Biochemist: The target is a diguanylate cyclase from the Vibrio harveyi group, possibly just one domain of it.

Target: MALILLDVDFFKPFNDNYGHIEGDRCLQALANQLKVTFSRSGEYVGRYGGEEFVILLGGTDANGAEKEAERIHKAILCLEYKHEYSSIESFVTVSQGVFVFQATGKENIADLYATADRALYTSKSRGRNTYTVVNAS

Starting minibinder: SKKAVVFAYGVEPLELLKRLLEKGLVDDFIVIVAFDSDDPEEKERVFSILEEIFEVYKKIREEKEQ

Co-folded model of the target and the binder:
Amino acid sequence: MALILLDVDFFKPFNDNYGHIEGDRCLQALANQLKVTFSRSGEYVGRYGGEEFVILLGGTDANGAEKEAERIHKAILCLEYKHEYSSIESFVTVSQGVFVFQATGKENIADLYATADRALYTSKSRGRNTYTVVNAS
Amino acid sequence: SKKAVVFAYGVEPLELLKRLLEKGLVDDFIVIVAFDSDDPEEKERVFSILEEIFEVYKKIREEKEQ
């Protein structure tokens, strides 16, 4: 299994300069791009909203999880959503923390989240617009 | 070998995924869940249902290994 945390790079400067309405539109565009990218045997349920994206992958190993993180990375870049206040790109980018683990059925999601969050922090420290994989399997 | 792809804002789509897994209608998933970072109670509810999904998924994998 894998847990992926996704965070929009320089999103505070985005909101501070474009306003929160445009910030919400940006998050909706990202969510819709993820939906299109993960085209379907699944049914879409719910609404777009919120600033945190948590992605849970069921049947995967480290190689599969890295492929999905790369797929997300490319999909968001292909959106070419303008971000004039990013320090690293002309477009919105995301950083990802990926935690790969073997399911025991007794996992605490908060602990898994904390590990993926540390991997996300590493991605930001490496210059953003990338992903970091931590494999405990 | 049927995969569910679930986009969730809140817990209701996650409850649906749990039921699909329990009924054997799907045996794998990708879940994208979004929540407001300023609502710690919603985050806790989301985490609770993700843990339940995790337990159901593990049972399915163990049964397939037999």

Where is the site?

Structural biologist: Along the target strand carrying Val54 and Leu56, which pairs with the binder's second strand. The binder's first strand lies near target Phe38 and Tyr44, and its second helix near target Ile109 and Tyr113. All structures and outcomes here are model predictions, untested by experiment.

Biochemist: Mutated residues are the binder's, their contacts are the target's, and each round is compared with the parent, the best design so far. Take valine in place of Ile32, which touches Leu34 and Ile55 from the second strand. Does it improve, impair or maintain binding?

Structural biologist: The model says it likely maintains it, so the parent stands. Valine keeps Ile55 and trades Leu34 for Phe38, apparently an even hydrophobic exchange.

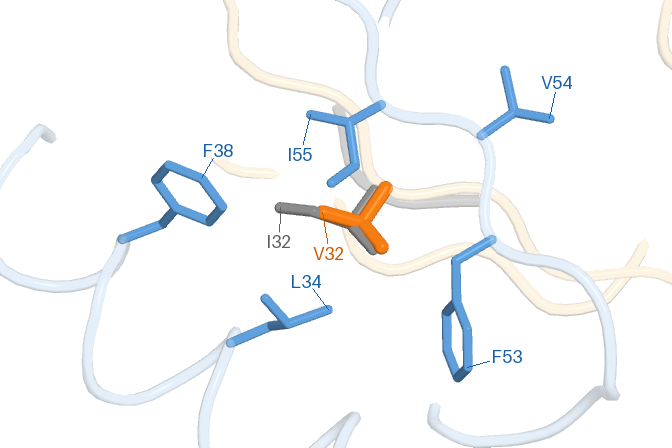
Valine in place of Ile32 near target Leu34, Phe38 and Ile55, with the old side chain gray, the new orange and target residues blue. Here and below, any dashes link polar atoms that lie close in one sampled model; some don't hold up in repeat predictions, and the text doesn't count them.

Biochemist: Neighbouring Val31 hydrogen-bonds to Leu56, backbone to backbone. Is binding better with isoleucine in place of Val31, or not?

Structural biologist: Predicted to be far better, and this becomes the parent. Isoleucine keeps the bond and also packs against Leu56, as binder Leu50 now does. The extra methyl group probably fills a hydrophobic gap.

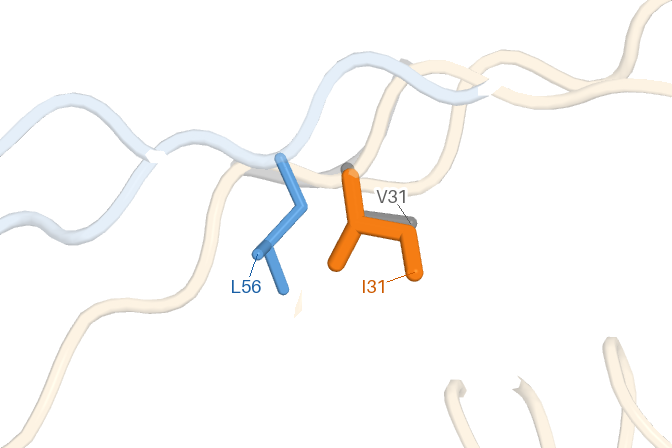
Isoleucine in place of Val31, beside target Leu56.

Biochemist: What's the verdict on valine in place of Phe35, tyrosine in place of Lys43, leucine in place of Phe47 and lysine in place of binder Glu51? Phe35 covers Glu52 and Val54. On the second helix, Lys43 salt-bridges Glu52, Phe47 touches Tyr113, and both Phe47 and Glu51 meet Ile109.

Structural biologist: Unfavourable, with much weaker predicted binding and no reliable pose. Losing aromatic packing and a salt bridge could explain it, but no mutation can be singled out.

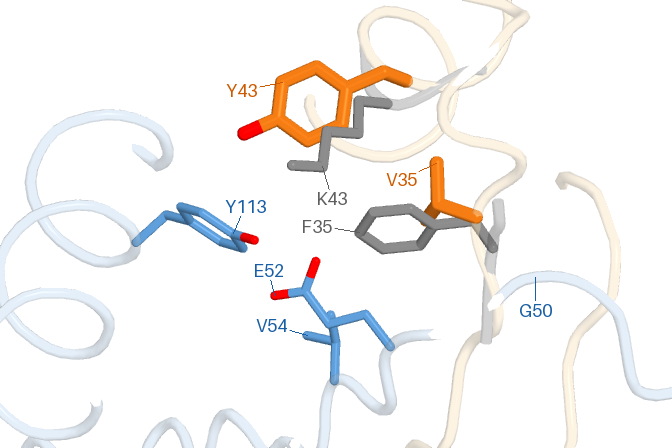
Valine in place of Phe35 and tyrosine in place of Lys43, near target Glu52, Val54 and Tyr113.

Biochemist: Phe35 also pairs with the backbone of target Glu51 and Glu52. Does tyrosine in place of Phe35, alone, make a weaker or stronger partner?

Structural biologist: Much weaker, the prediction suggests. The binder has no convincing placement, so contacts can't show why an added hydroxyl matters in this parent.

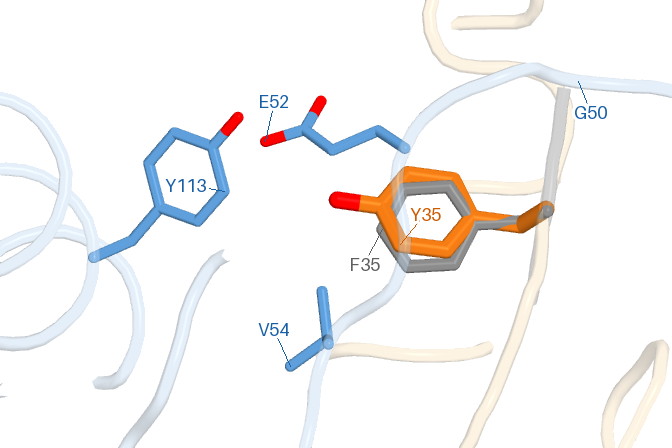
Tyrosine in place of Phe35, near target Glu52, Val54 and Tyr113.

Biochemist: Next come valine in place of Glu12, serine in place of Pro13, threonine in place of Ile30 and valine in place of Ile31. On the first helix, Glu12 has no lasting contact and Pro13 touches Val45. Ile30 meets Phe38 and Leu57, and Ile31 meets Leu56. These would impair recognition. True?

Structural biologist: True, and severely, in the model. The binder shifts, Ser13 leaves Val45 and Val31 loses the Leu56 packing. Undoing the earlier gain probably contributes.

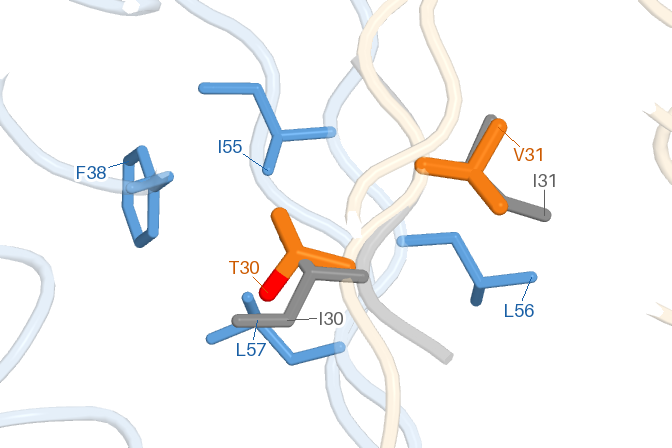
Threonine in place of Ile30 and valine in place of Ile31, near target Phe38, Leu56 and Leu57.

Biochemist: Consider phenylalanine in place of Tyr9, asparagine in place of Ile30, arginine in place of Lys43 and methionine in place of Leu50. Tyr9 touches the Arg47 loop, Ile30 Phe38 and Leu57, Lys43 Glu52 and Tyr113, and Leu50 Leu56 and Ile109. Is binding preserved, improved or reduced?

Structural biologist: Sharply reduced, as predicted by the model. Arg43 and Met50 keep their partners, Phe9 trades Arg47 for Tyr48, and Asn30 loses Phe38. A polar amide may suit that hydrophobic patch poorly, though it isn't isolated.

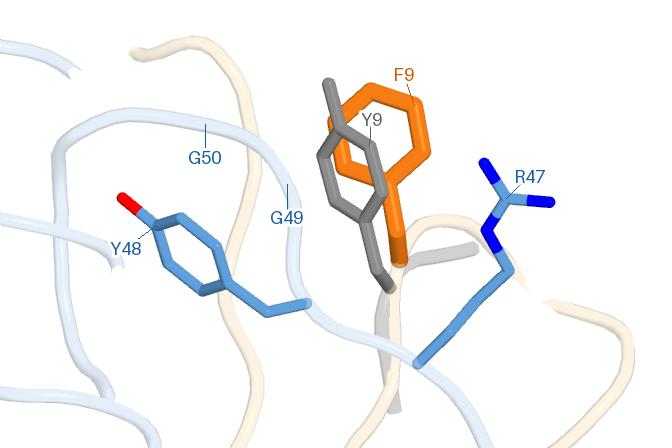
Phenylalanine in place of Tyr9, near target Arg47, Tyr48, Gly49 and Gly50.

Biochemist: Estimate the effect of just threonine in place of Ile30, against Phe38 and Leu57.

Structural biologist: It likely impairs binding greatly, with no dependable pose computed. This parent may need that hydrophobic bulk, though no contacts confirm it.

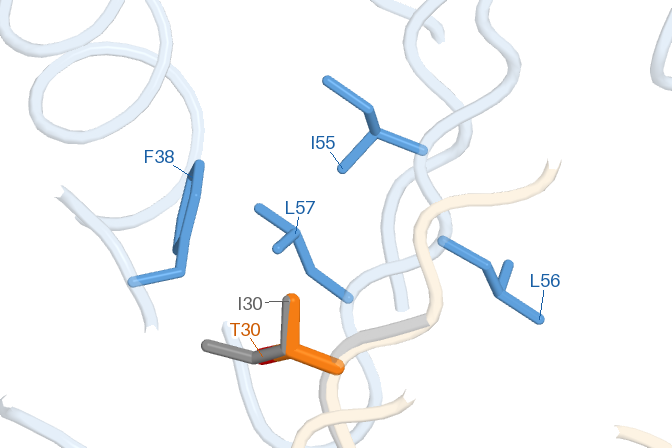
Threonine in place of Ile30, near target Phe38 and Leu57.

Biochemist: Is binding better after isoleucine in place of Pro13, which rests on Val45?

Structural biologist: No, it's predicted to be far worse, and the placement is uncertain. Proline's rigid ring may help shape this part of the first helix.

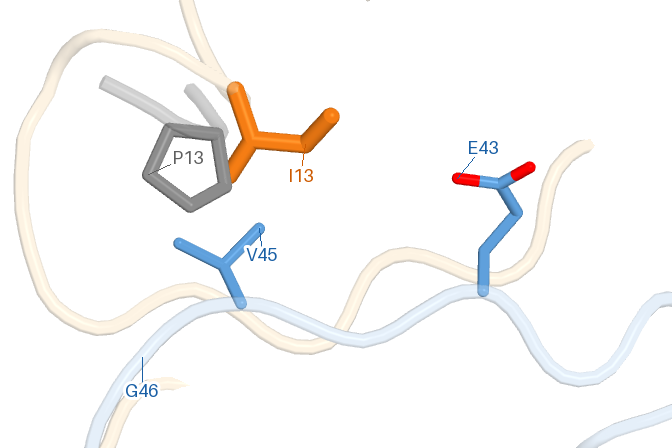
Isoleucine in place of Pro13, near target Glu43, Val45 and Gly46.

Biochemist: Phe7, on the first strand, touches Leu34, Lys35 and Tyr44 and pairs with Val45's backbone. Your verdict on leucine in place of Phe7?

Structural biologist: Unfavourable, with weaker modelled binding. Leucine retains Lys35 and Tyr44 but loses Leu34 and the backbone bond. The broad ring probably fills this space better.

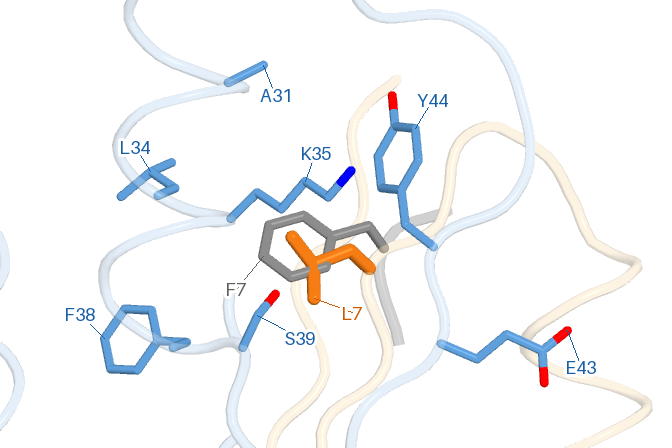
Leucine in place of Phe7, near target Leu34, Lys35 and Tyr44.

Biochemist: Phe47 lies against Ile109, Ala110 and Tyr113. Weaker or stronger with lysine in place of Phe47?

Structural biologist: Far weaker, it appears from the model, which finds no trustworthy pose. Burying a charge on this hydrophobic surface is presumably costly.

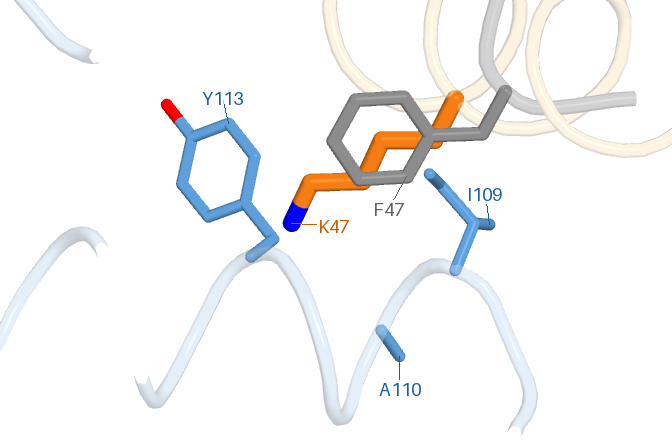
Lysine in place of Phe47, near target Ile109, Ala110 and Tyr113.

Biochemist: Farther along that helix, Lys58 touches Thr104 and Gly105. Tyrosine in place of Lys58 would impair recognition. True?

Structural biologist: Not true; predicted recognition stays steady, and we keep lysine. Tyrosine adds Ala103, but this loop seems undemanding.

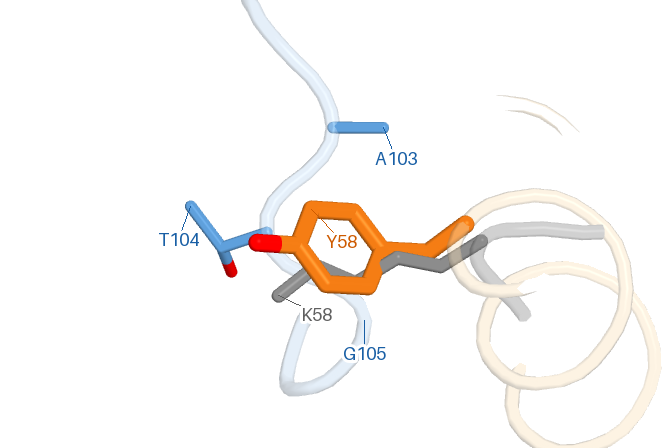
Tyrosine in place of Lys58, near target Ala103, Thr104 and Gly105.

Biochemist: On the same helix, Phe54 contacts Met1, Leu56, Phe101, Glu107, Ile109 and Leu112. Is binding preserved, improved or reduced following isoleucine in place of Phe54?

Structural biologist: Improved, by prediction, giving a new parent. Isoleucine keeps only Met1, Leu56 and Glu107, while binder Asp36 and Ser37 regain contacts with Gly50 and Glu52. A smaller side chain may let the binder settle better.

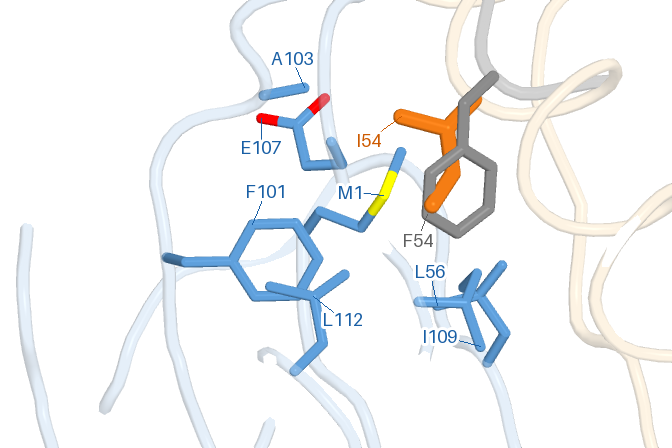
Isoleucine in place of Phe54, near target Met1, Leu56, Phe101 and Glu107.

Biochemist: In this parent, estimate the effect of threonine in place of Ile30, still against Phe38 and Leu57.

Structural biologist: Binding is likely maintained in the model, and isoleucine stays. Threonine holds both contacts. Only position 54 differs from the earlier attempt, so Ile54 seems to make the interface more tolerant.

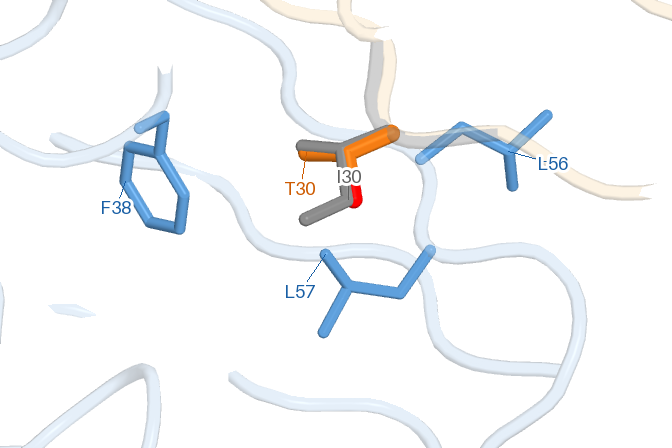
Threonine in place of Ile30, near target Phe38, Leu56 and Leu57.

Biochemist: Now valine in place of Ala34, tyrosine in place of Phe35, lysine in place of Glu55 and histidine in place of Arg61. Ala34 touches Tyr48 and Phe53, and Phe35 Glu52 and Val54. On the helix, Glu55 grazes Gly105 and Arg61 has no stable contact. Better, or not?

Structural biologist: Better, yes, as computed, and all are carried forward. Val34 meets Gly50 and Phe53, and Tyr35 adds a hydrogen bond to Glu52, while binder Lys43 loses its salt bridge there. Lys55 and His61 remain peripheral. The strand mutations may be responsible, but neither is isolated, and tyrosine alone fared badly in an earlier parent.

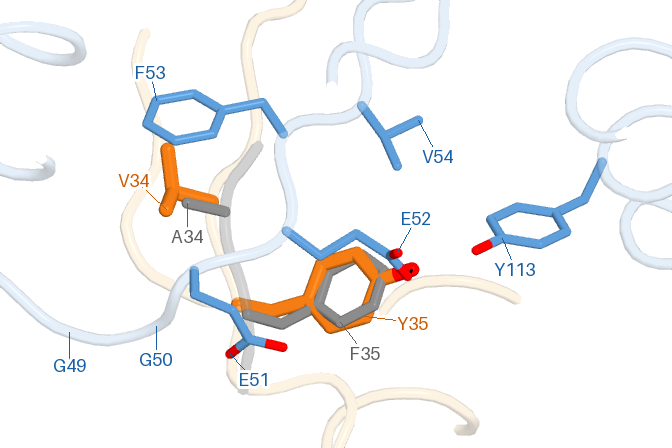
Tyrosine in place of Phe35 and valine in place of Ala34, near target Gly50, Glu52, Phe53 and Val54.

Biochemist: First-strand Tyr9 now touches Tyr44, Arg47, Tyr48 and Gly49. What's the verdict on phenylalanine in place of Tyr9?

Structural biologist: Neutral. Predicted binding is about unchanged, so tyrosine remains. The ring keeps Arg47 and Tyr48 and reaches Ala31, suggesting the hydroxyl is dispensable.

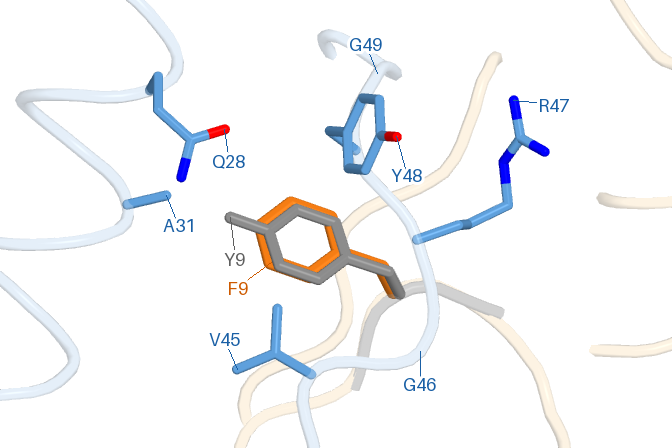
Phenylalanine in place of Tyr9, near target Ala31, Arg47 and Tyr48.

Biochemist: Take asparagine in place of Asp28, glutamine in place of Tyr35, methionine in place of Ser37 and leucine in place of Phe47. Asp28 hydrogen-bonds to Gly59, Tyr35 to Glu52, and loop residue Ser37 to target Glu51; Phe47 covers Ile109, Ala110 and Tyr113. A weaker or stronger partner?

Structural biologist: Much weaker, the model suggests. Asn28 keeps its bond and Leu47 loses Ala110, while Gln35 and Met37 hardly reach the target. Losing the hydrogen bonds at that end of the strand is a plausible cause.

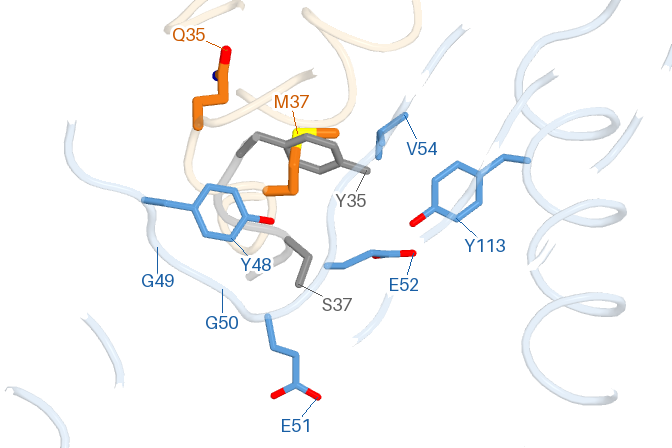
Glutamine in place of Tyr35 and methionine in place of Ser37, near target Glu51, Glu52 and Val54.

Biochemist: Suppose isoleucine in place of Tyr9, serine in place of Asp28, methionine in place of Ile32 and glutamine in place of Val34. Tyr9 covers the Arg47 loop, Asp28 bonds to Gly59, Ile32 touches Leu34, Phe38 and Ile55, and Val34 Gly50 and Phe53. Recognition would be impaired. True?

Structural biologist: True, according to the prediction. Met32 keeps its partners and Gln34 gains a bond to Gly50, but Ile9 loses Arg47 and Tyr48, and Ser28 loses its bond. Those losses may outweigh the gain.

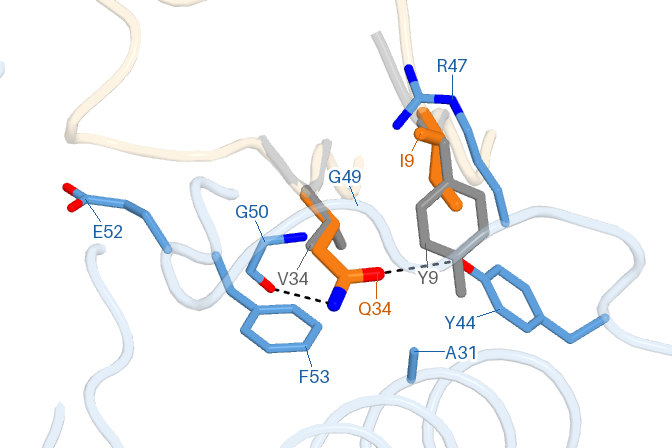
Glutamine in place of Val34 and isoleucine in place of Tyr9, near target Tyr44, Arg47, Gly50 and Phe53.

Biochemist: First-strand Val5 touches Phe38. Is binding preserved, improved or reduced with isoleucine in place of Val5?

Structural biologist: Preserved, in the model, and valine stays. Isoleucine meets only Phe38 too, so the extra methyl seems to add little.

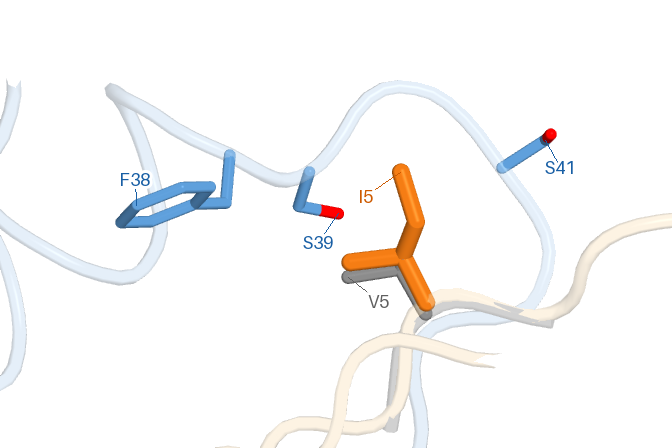
Isoleucine in place of Val5, near target Phe38.

Biochemist: With Ile30 against Phe38 and Leu57 in the current parent, does threonine in place of Ile30 improve, impair or maintain binding?

Structural biologist: It likely maintains predicted binding, so the parent stands. Both contacts persist, perhaps because threonine's branched shape suffices here.

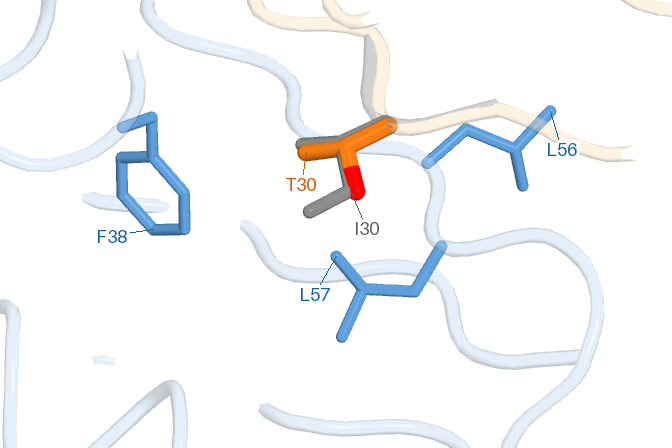
Threonine in place of Ile30, beside target Phe38 and Leu57.

Biochemist: Which design is best overall?

Structural biologist: The one carrying Ile31, Val34, Tyr35, Ile54, Lys55 and His61. Its interface is confidently modelled, and its predicted binding is far better than the start's.

Final minibinder: SKKAVVFAYGVEPLELLKRLLEKGLVDDFIIIVVYDSDDPEEKERVFSILEEIIKVYKKIHEEKEQ

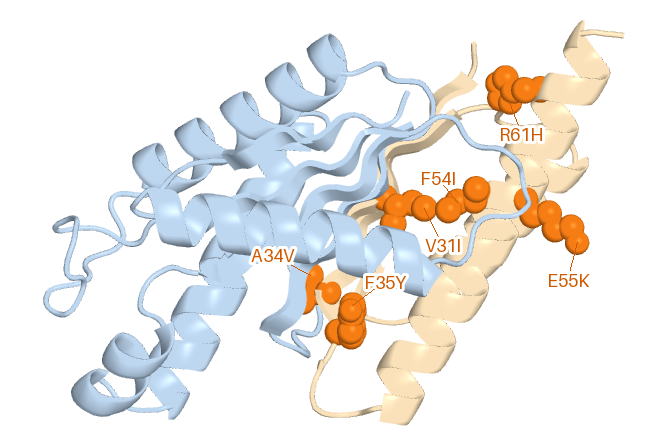
The final complex, with the target pale blue, the binder pale orange and side chains that differ from the start as orange spheres.

Biochemist: So what does this target want?

Structural biologist: The predictions favour a strand paired with the target's from Glu51 to Gly58, flanked by hydrophobic packing. On the binder, that means isoleucine at 31 against target Leu56, phenylalanine at 7 by target Lys35, phenylalanine at 47 over target Ile109 and Tyr113, and isoleucine rather than phenylalanine at 54. Aromatic rings seem to suit 9 and 35, with tyrosine at 35 favoured only alongside other mutations. Binder Pro13 looks worth keeping, as, less certainly, do hydrogen-bonding side chains at 28 and 37. Positions 5, 32 and 58 allow some latitude. The predictions disfavour a charge at 47, a smaller residue at 7, and polarity at 30 unless the surrounding interface tolerates it.